# Fitting a nanobody to an SRPBCC domain

The edge of a β-sheet offers backbone hydrogen bonds to any chain that can lie alongside it, but water already satisfies those groups. A binder must therefore add side chains that suit the surrounding mixture of nonpolar, polar and charged surface. Here the target is an SRPBCC domain-containing protein from Bacteroidota, the site combines a strand with a neighbouring helix, and the binder is a nanobody.

Target sequence: MKEKFVIQVLLKTSAKVLESKISTPAGLGEWFCEDVNEREGHYFFKWDNHEEKAALLAHKPFQFIRFKWSEDEENNLDTFFEIATEKDALTSNITLVITDFSYPEDKDNSVMMWEQQIVKLRRLIGS

Starting nanobody: EVQLVESGGGLVQPGGSLTLSCAASGFTFSRNPMAWYRQAPGKKRELVAGIDTGGAPIYMDSVKGRFTISRDNAKNSVYLQMNSLRAEDTAVYYCATTDREIVVFYDYDPSFDLWGQGTLVTVSS

The predicted pose of the binder on its target:
């Protein structure tokens, strides 16, 4: 059974810049993976010669974008992955909130992959 | 110097309630995520609940619906309201935080590097 985990990172950036990087195929291809194609609500994320397909479940601009890996859907797993943003009312900071699921034995590797992707995102946006 | 001091632990009967408190000092509390972890005898320390700087909570499935985490930035404190306590909730409860920019909430987290001394909760009939 896959278990939920959440990653939080504080970013010093504008909401518009961040939204453009998390909610479009072109933006995601700059940090999340190497290339992204979208067809009929399905996103094809590419790493080298490896491709993973996900369905877009929901998108609320400036709030979150949520996906379902096709493999998890085929296995009837109650999972998703989500990239969300929260604006701090007291500062100009934006909190990036990642929600994802992994098997317990894979969790450390999944977190490490997200951390590497977040480092790329931070460099991309100058945060 | 950074300090986290837990309080509110004690002996309680199954079905009872307790409120744990964690008082923080020596850092800018409002800019740090906070978490409660627990460690039962012979078990690994595990996440119970976390709360981000914006006040958004996360709960492990075993406590969802029974426990509530909250923070009061004016008092530099984080709280864990524990209701419907069960024998399996018996553990030492630890308050934790970090200055790291990337924070992961799961069973245990190397990014949480500032810990309190813990407060014992015993649920026994």
């Amino acid at each position: 059974m896959k278990e939920k985990f959440v990653i939080q990172v504080l970013l010093k950036t504008s909401a518009k810049v961040l939204e453009s990087k998390i909610s479009t195929p072109a933006g995601l291809g700059e940090w999340f993976c190497e290339d992204v194609n979208e067809r009929e609500g399905h996103y094809f994320f590419k790493w080298d010669n490896h491709e993973e397909k996900a369905a877009l479940l929901a998108h609320k601009p400036f709030q979150f974008i949520r996906f379902k890996w096709s493999e998890d859907e085929e296995n009837n797993l109650d999972t998703f992955f989500e990239i969300a943003t929260e604006k701090d009312a007291l500062t100009s900071n934006i909190t990036l909130v990642i929600t994802d699921f992994s098997y317990p034995e894979d969790k450390d590797n999944s977190v490490m992959m997200w951390e590497q992707q977040i480092v790329k995102l931070r460099r991309l946006i100058g945060s | 110097e950074v300090q986290l001091v837990e309080s509110g632990g004690g002996l309680v009967q199954p079905g009872g309630s307790l409120t744990l408190s964690c008082a923080a000092s020596g850092f800018t509390f409002s800019r740090n995520p906070m978490a409660w972890y627990r460690q039962a005898p012979g078990k690994k320390r595990e996440l119970v609940a976390g709360i981000d700087t914006g006040g958004a909570p996360i709960y492990m499935d075993s406590v969802k619906g029974r426990f509530t985490i909250s923070r009061d930035n004016a008092k530099n404190s984080v709280y864990l309201q524990m209701n419907s306590l069960r024998a399996e909730d018996t553990a030492v409860y630890y308050c934790a935080t970090t200055d790291r920019e990337i924070v992961v909430f799961y069973d245990y987290d190397p990014s949480f590097d500032l810990w309190g001394q813990g407060t014992l909760v015993t649920v026994s009939s």

All structures and binding effects here are computed, so experiments might show something different. Residues are numbered sequentially along each chain, without an antibody numbering scheme.

In the starting design, the nanobody's CDR3 loop pairs with the target strand at V6 and Q8 and reaches helical residues from K107 to R122. CDR2 rests against the same strand. Each variant makes one swap in the running best, which is initially the starting design.

## CDR3 between strand and helix

Binder Y106 lies against target F5 on the strand and K107 and V111 on the helix. With Y106E, predicted affinity falls. No reliable bound arrangement emerges, so the reason must be inferred from the old contacts: a charged glutamate is probably a poor replacement for a ring that covers nonpolar surface.

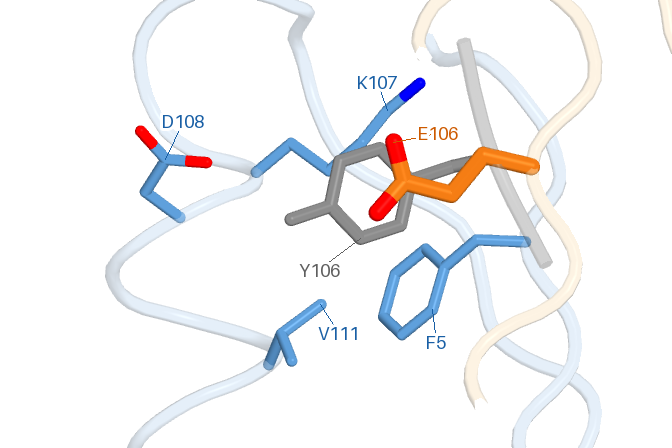
Y106E is shown with target F5, K107, D108 and V111, with the old side chain in gray, the new one in orange and target residues in blue. Only one of the repeated predictions is pictured each time, with dashes for its possible hydrogen bonds; the text follows the consensus of the predictions, so the two can differ.

Next door, binder F105 makes a backbone hydrogen bond with target V6 and leans on Q8. The swap F105L is expected to hurt, and it leaves the nanobody's placement uncertain. Leucine is also hydrophobic and has the same backbone groups, which suggests that the ring's flat shape or reach matters.

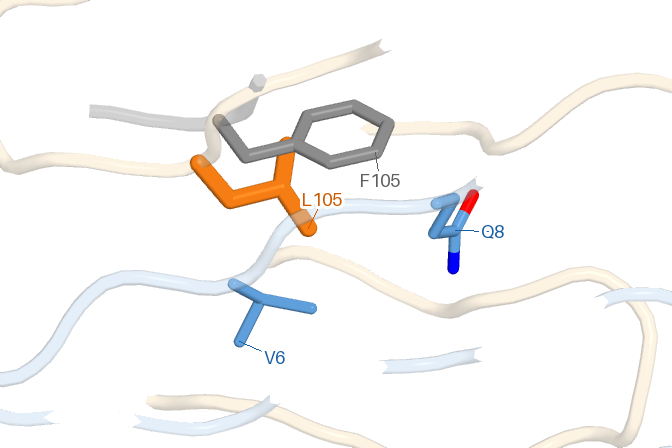
F105L is shown beside target V6 and Q8.

F105R replaces the same ring, next to target V6 and Q8, with a long, positively charged side chain. Predicted affinity drops, and the complex is poorly defined. Arginine could in principle donate hydrogen bonds to a glutamine, but its flexibility and charge may make it costly to hold against this strand.

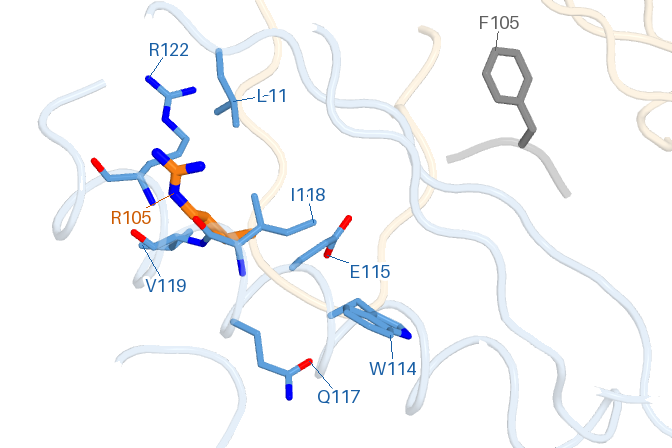
The F105R variant is laid onto the earlier design's pose, with target residues including L11, W114, E115, I118 and R122.

Binder E101 touches target R122 on the helix and forms a salt bridge with it. E101Q, which keeps the shape but removes the charge, is expected to hurt binding. The variant has no dependable docked structure, though such a conservative swap points to the charge as the useful feature.

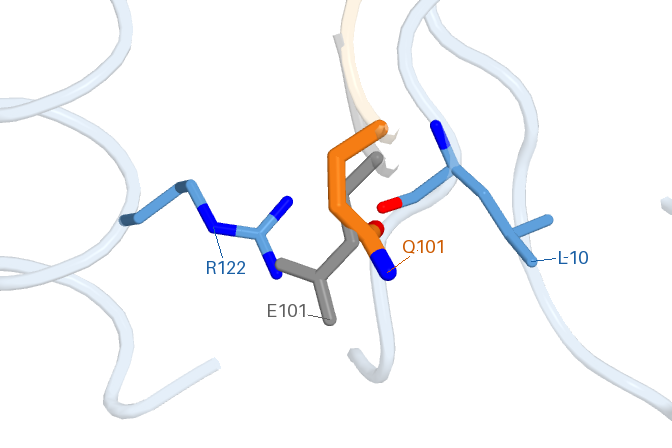
E101Q is shown with target L10 and R122.

Binder D107 sits near target E3, which is also negative, and D107E lengthens it by one methylene group. Predicted affinity rises, and this variant becomes the running best. Binder E107 now packs against target K4, pairs with it backbone to backbone, and makes a further hydrogen bond to its main chain. Elsewhere, binder K44 gains a salt bridge with target E3 and binder Y108 gains a backbone hydrogen bond to target K107, although binder D109 comes close to the like charge of E3. Since the swap preserves charge, the likely benefit is geometric, with strand pairing extended farther along the target.

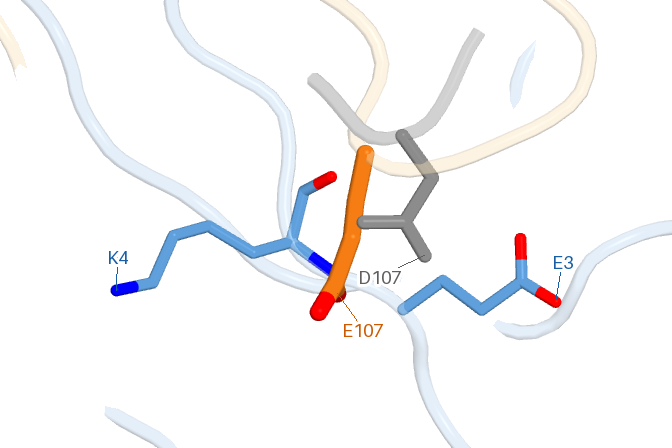
D107E is shown near target E3 and K4, with the old binder laid onto the new pose.

## CDR2 and the flanks of the paired strand

In CDR2, binder I58 rests on target V6. Trimming it with I58A makes predicted affinity fall steeply, and no clear binding mode remains. Alanine probably cannot reach the valine, so the nanobody would lose a hydrophobic support beside the paired strand.

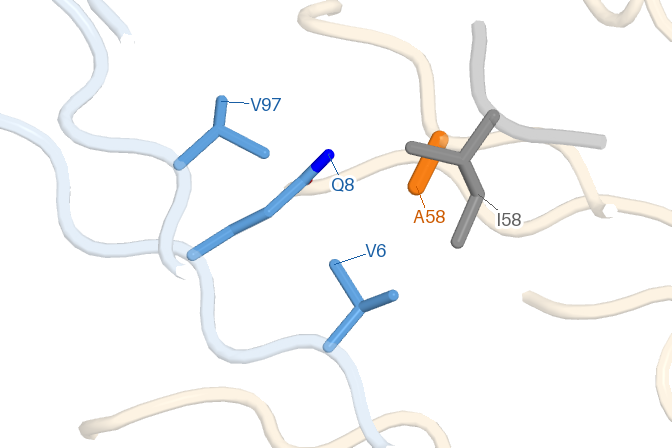
I58A is shown with target V6, Q8 and V97.

E101R reverses the charge of the CDR3 residue that pairs with target R122. The swap is expected to hurt. The new arginine finds no lasting partner on the target. Binder A56 and D109 pick up packing against target T95 and K107, respectively, and D109 leaves the vicinity of target E3, but binder Y108 loses its backbone hydrogen bond. Together with E101Q, this suggests that the position needs an acid opposite R122.

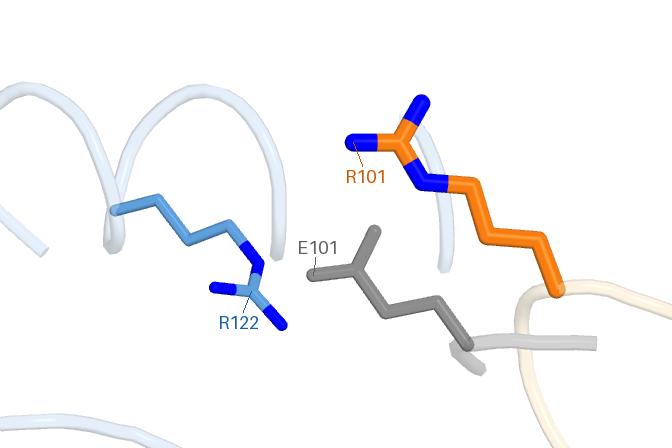
E101R is shown with target R122.

Binder Y108 lies against target E3 and makes a backbone hydrogen bond to target K107. Predicted affinity falls with Y108D, and the new contacts cannot be assigned reliably. Aspartate removes the ring's packing surface and may also add repulsion near E3, where the binder already carries acidic side chains.

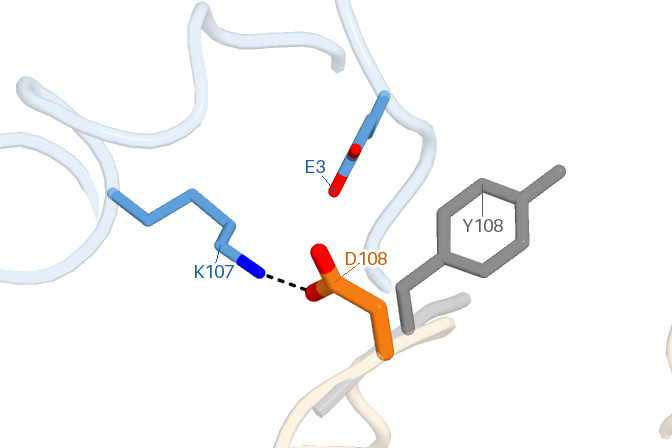
Y108D is shown with target E3 and K107.

Back in CDR2, binder T53 only grazes target D88 and L90. T53I leaves predicted affinity essentially unchanged and is not carried forward. The isoleucine reaches target L10, while binder F105 loses the packing against target V6 that it has in the running best. The gain and loss may cancel.

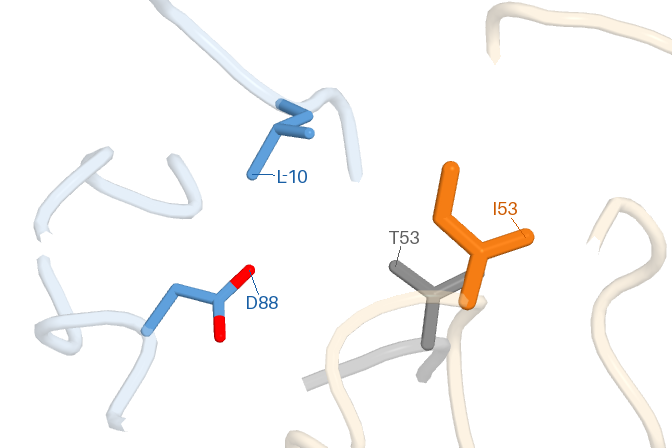
T53I is shown with target L10 and D88.

## Along the CDR3 strand and beyond

Binder V103 meets target Q8 through a hydrogen bond between their backbones. V103M is expected to hurt, even though methionine keeps that bond and adds packing against Q8. The contacts do not explain the loss. One possibility is that the flexible side chain costs more to order than its packing returns.

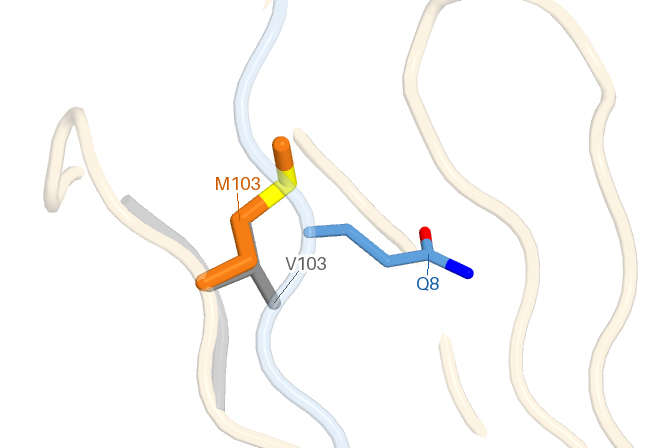
V103M is shown beside target Q8.

V103H puts a polar ring at the same position, where the backbone pairs with target Q8. Predicted affinity holds about level, and the running best keeps valine. Histidine preserves the backbone bond without adding contacts. The position apparently does not require a β-branched or hydrophobic residue, although methionine shows that side chains here are not all equivalent.

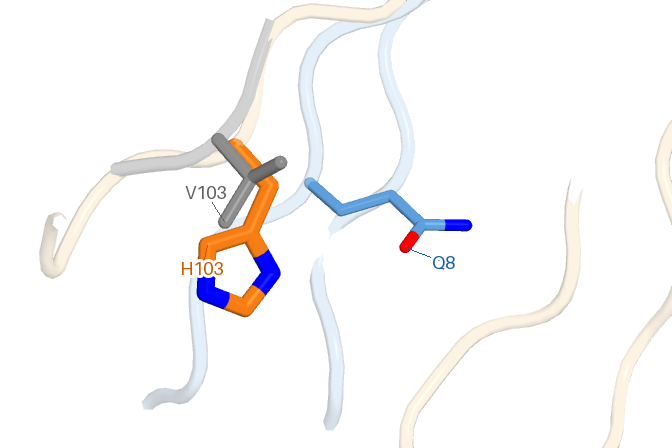
V103H is shown beside target Q8.

Y108W enlarges the binder's aromatic residue that contacts target E3 and K107. This lowers predicted affinity and leaves the docking unresolved. With aspartate and tryptophan both disfavored, the site seems to suit tyrosine's particular size and shape, and an aromatic ring alone appears insufficient.

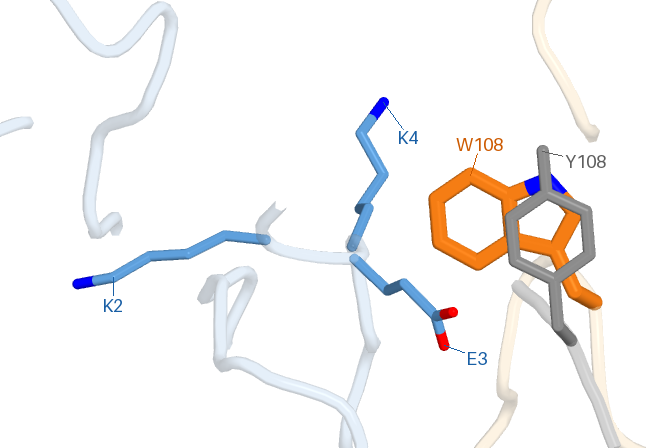
Y108W is shown with target K2, E3 and K4.

Binder D109 has mixed surroundings, lying near the like charge of target E3 while forming a salt bridge with target K107. Removing its side chain with D109G is expected to hurt. No trustworthy complex is available to inspect. The salt bridge may be worth more than the repulsion costs, or glycine may make the loop too mobile, and this swap cannot separate the two effects.

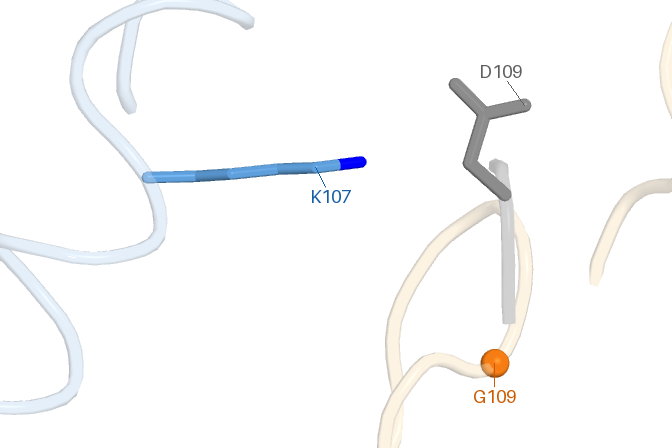
The D109G variant is laid onto the earlier design's pose, beside target K107.

## The sheet face and the CDR3 aromatics

I58E places an acid at the CDR2 position that covers target V6. Predicted affinity declines, with no well-defined placement for the nanobody. A carboxylate is costly to strip of water beside a valine, so this result, like I58A, is consistent with a need for nonpolar packing here.

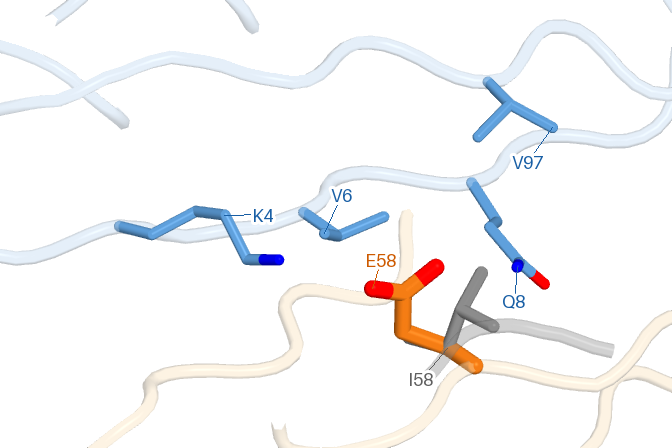
I58E is shown with target K4, V6, Q8 and V97.

Y106W offers a larger ring to target F5, K107 and V111, the partners of binder Y106. The swap is expected to hurt. Tryptophan keeps those contacts and adds target E3, to which binder Y108 also gains a backbone hydrogen bond. However, binder E107 loses its backbone pairing with target K4, binder K44 loses its salt bridge, and binder F105 no longer packs against target V6. The extra bulk probably disturbs the alignment of the neighbouring strand.

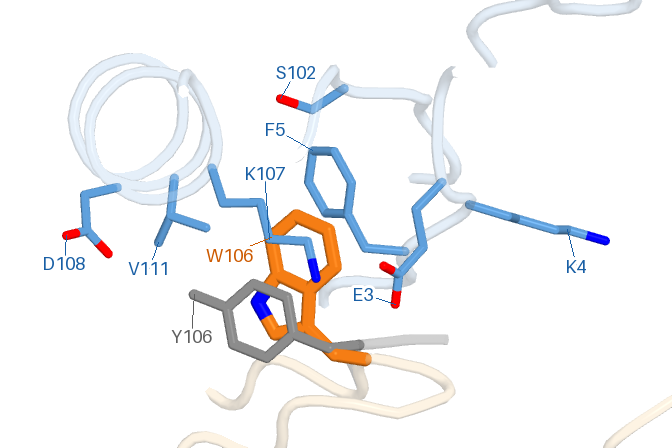
Y106W is shown with target residues including E3, K4, F5, K107 and V111.

In the running best, binder F105 pairs with the backbone of target V6 and lies against both V6 and Q8. F105Y adds a hydroxyl to its ring. Predicted affinity rises sharply, and the swap joins D107E in the running best. Tyrosine retains the old contacts and forms a hydrogen bond to target Q8. Binder A56 also gains a backbone hydrogen bond to Q8, and binder Y106 gains a hydrogen bond to target D108. Unlike leucine or arginine, tyrosine preserves the aromatic ring, and its added polar contact plausibly helps both loops settle onto the target.

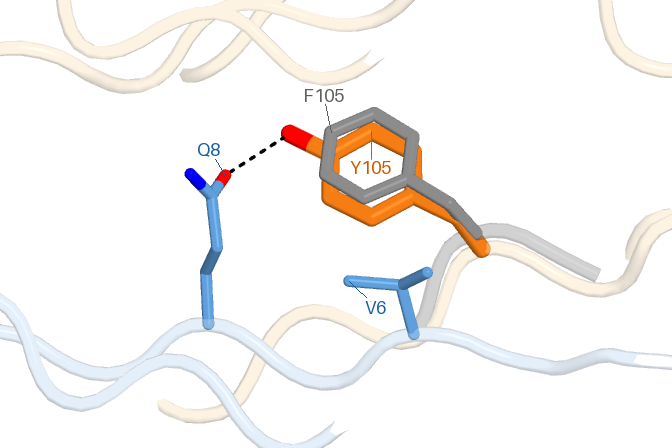
F105Y is shown with target V6 and Q8.

Binder I58 now touches target Q8 as well as V6. With I58Y, predicted affinity falls a long way. Tyrosine still contacts V6 but loses Q8, and so do binder D52 and A56. Binder M60, in the framework, also comes away from target K4. The ring is probably too bulky for CDR2 to sit closely on the sheet. Smaller, charged and larger replacements thus all point to a close fit for isoleucine.

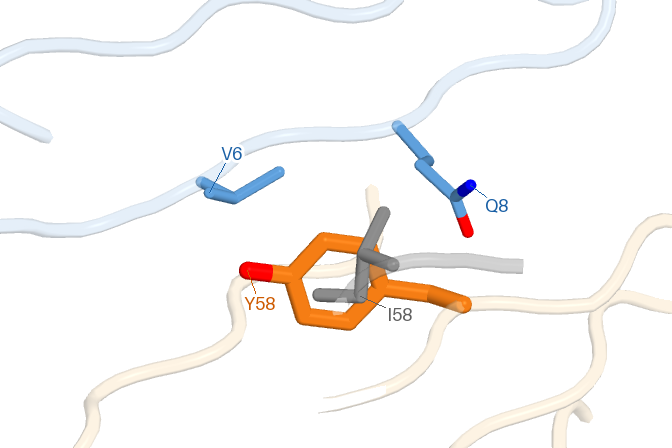
I58Y is shown with target V6 and Q8.

Binder A56 contacts the target through its backbone hydrogen bond to Q8. A56V is expected to help, and it is carried into the running best. Valine keeps the hydrogen bond and packs against target E86 and T95, both on strands. Its added methyl groups appear to fill available space without displacing the loop.

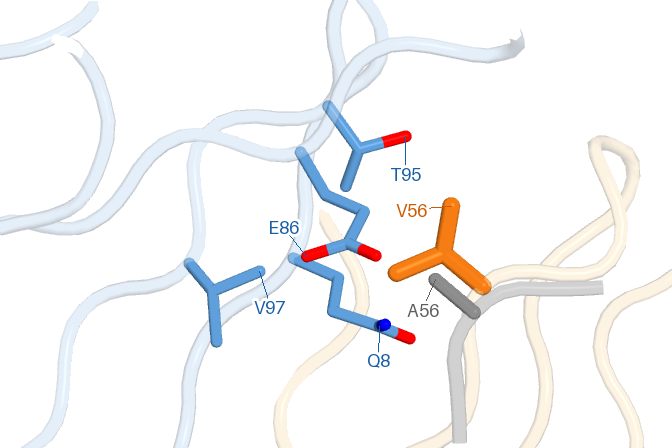
A56V is shown with target Q8, E86, T95 and V97.

## The assembled interface

The best design overall is A56V/F105Y/D107E. Its predicted affinity is far above that of the start, and its modelled interface is well defined.

Final nanobody: EVQLVESGGGLVQPGGSLTLSCAASGFTFSRNPMAWYRQAPGKKRELVAGIDTGGVPIYMDSVKGRFTISRDNAKNSVYLQMNSLRAEDTAVYYCATTDREIVVYYEYDPSFDLWGQGTLVTVSS

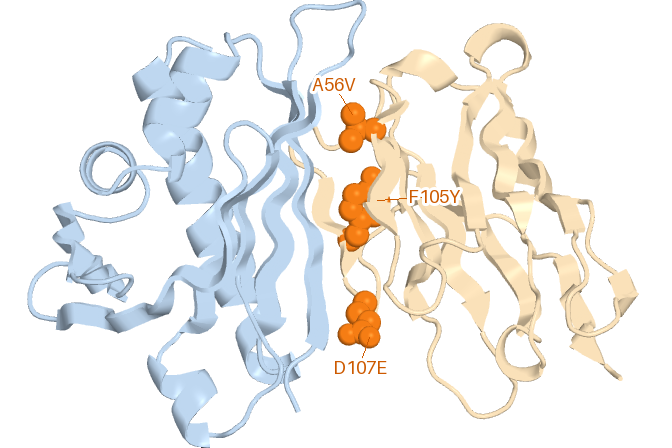
The whole final complex is shown with the target in pale blue, the binder in pale orange and the side chains that differ from the start as orange spheres.

The predictions favor a CDR3 that pairs with the target strand, with the backbones of binder positions 103, 105 and 107 bonded to target Q8, V6 and K4. Tyrosine is preferred at 105, where it both packs and hydrogen-bonds, and glutamate is preferred over aspartate at 107. Position 103 accepts valine or histidine more readily than methionine.

Toward the helix, the predictions favor tyrosines at binder 106 and 108, and acids at 101 and 109 opposite target R122 and K107. Binder I102 and V104 supply further nonpolar packing, and framework D61 forms a salt bridge with target K4, although no variant tests these positions. On the sheet face, CDR2 is best served by branched hydrophobic side chains, with valine at 56 and isoleucine at 58.

The changes predicted to weaken binding are removing the acids at 101 or 109, placing charge at the packing positions 58, 105, 106 or 108, and giving up the ring at 105. Size matters as well: the predictions argue against tryptophan at 106 or 108, and most strongly against shrinking position 58 to alanine or enlarging it to tyrosine.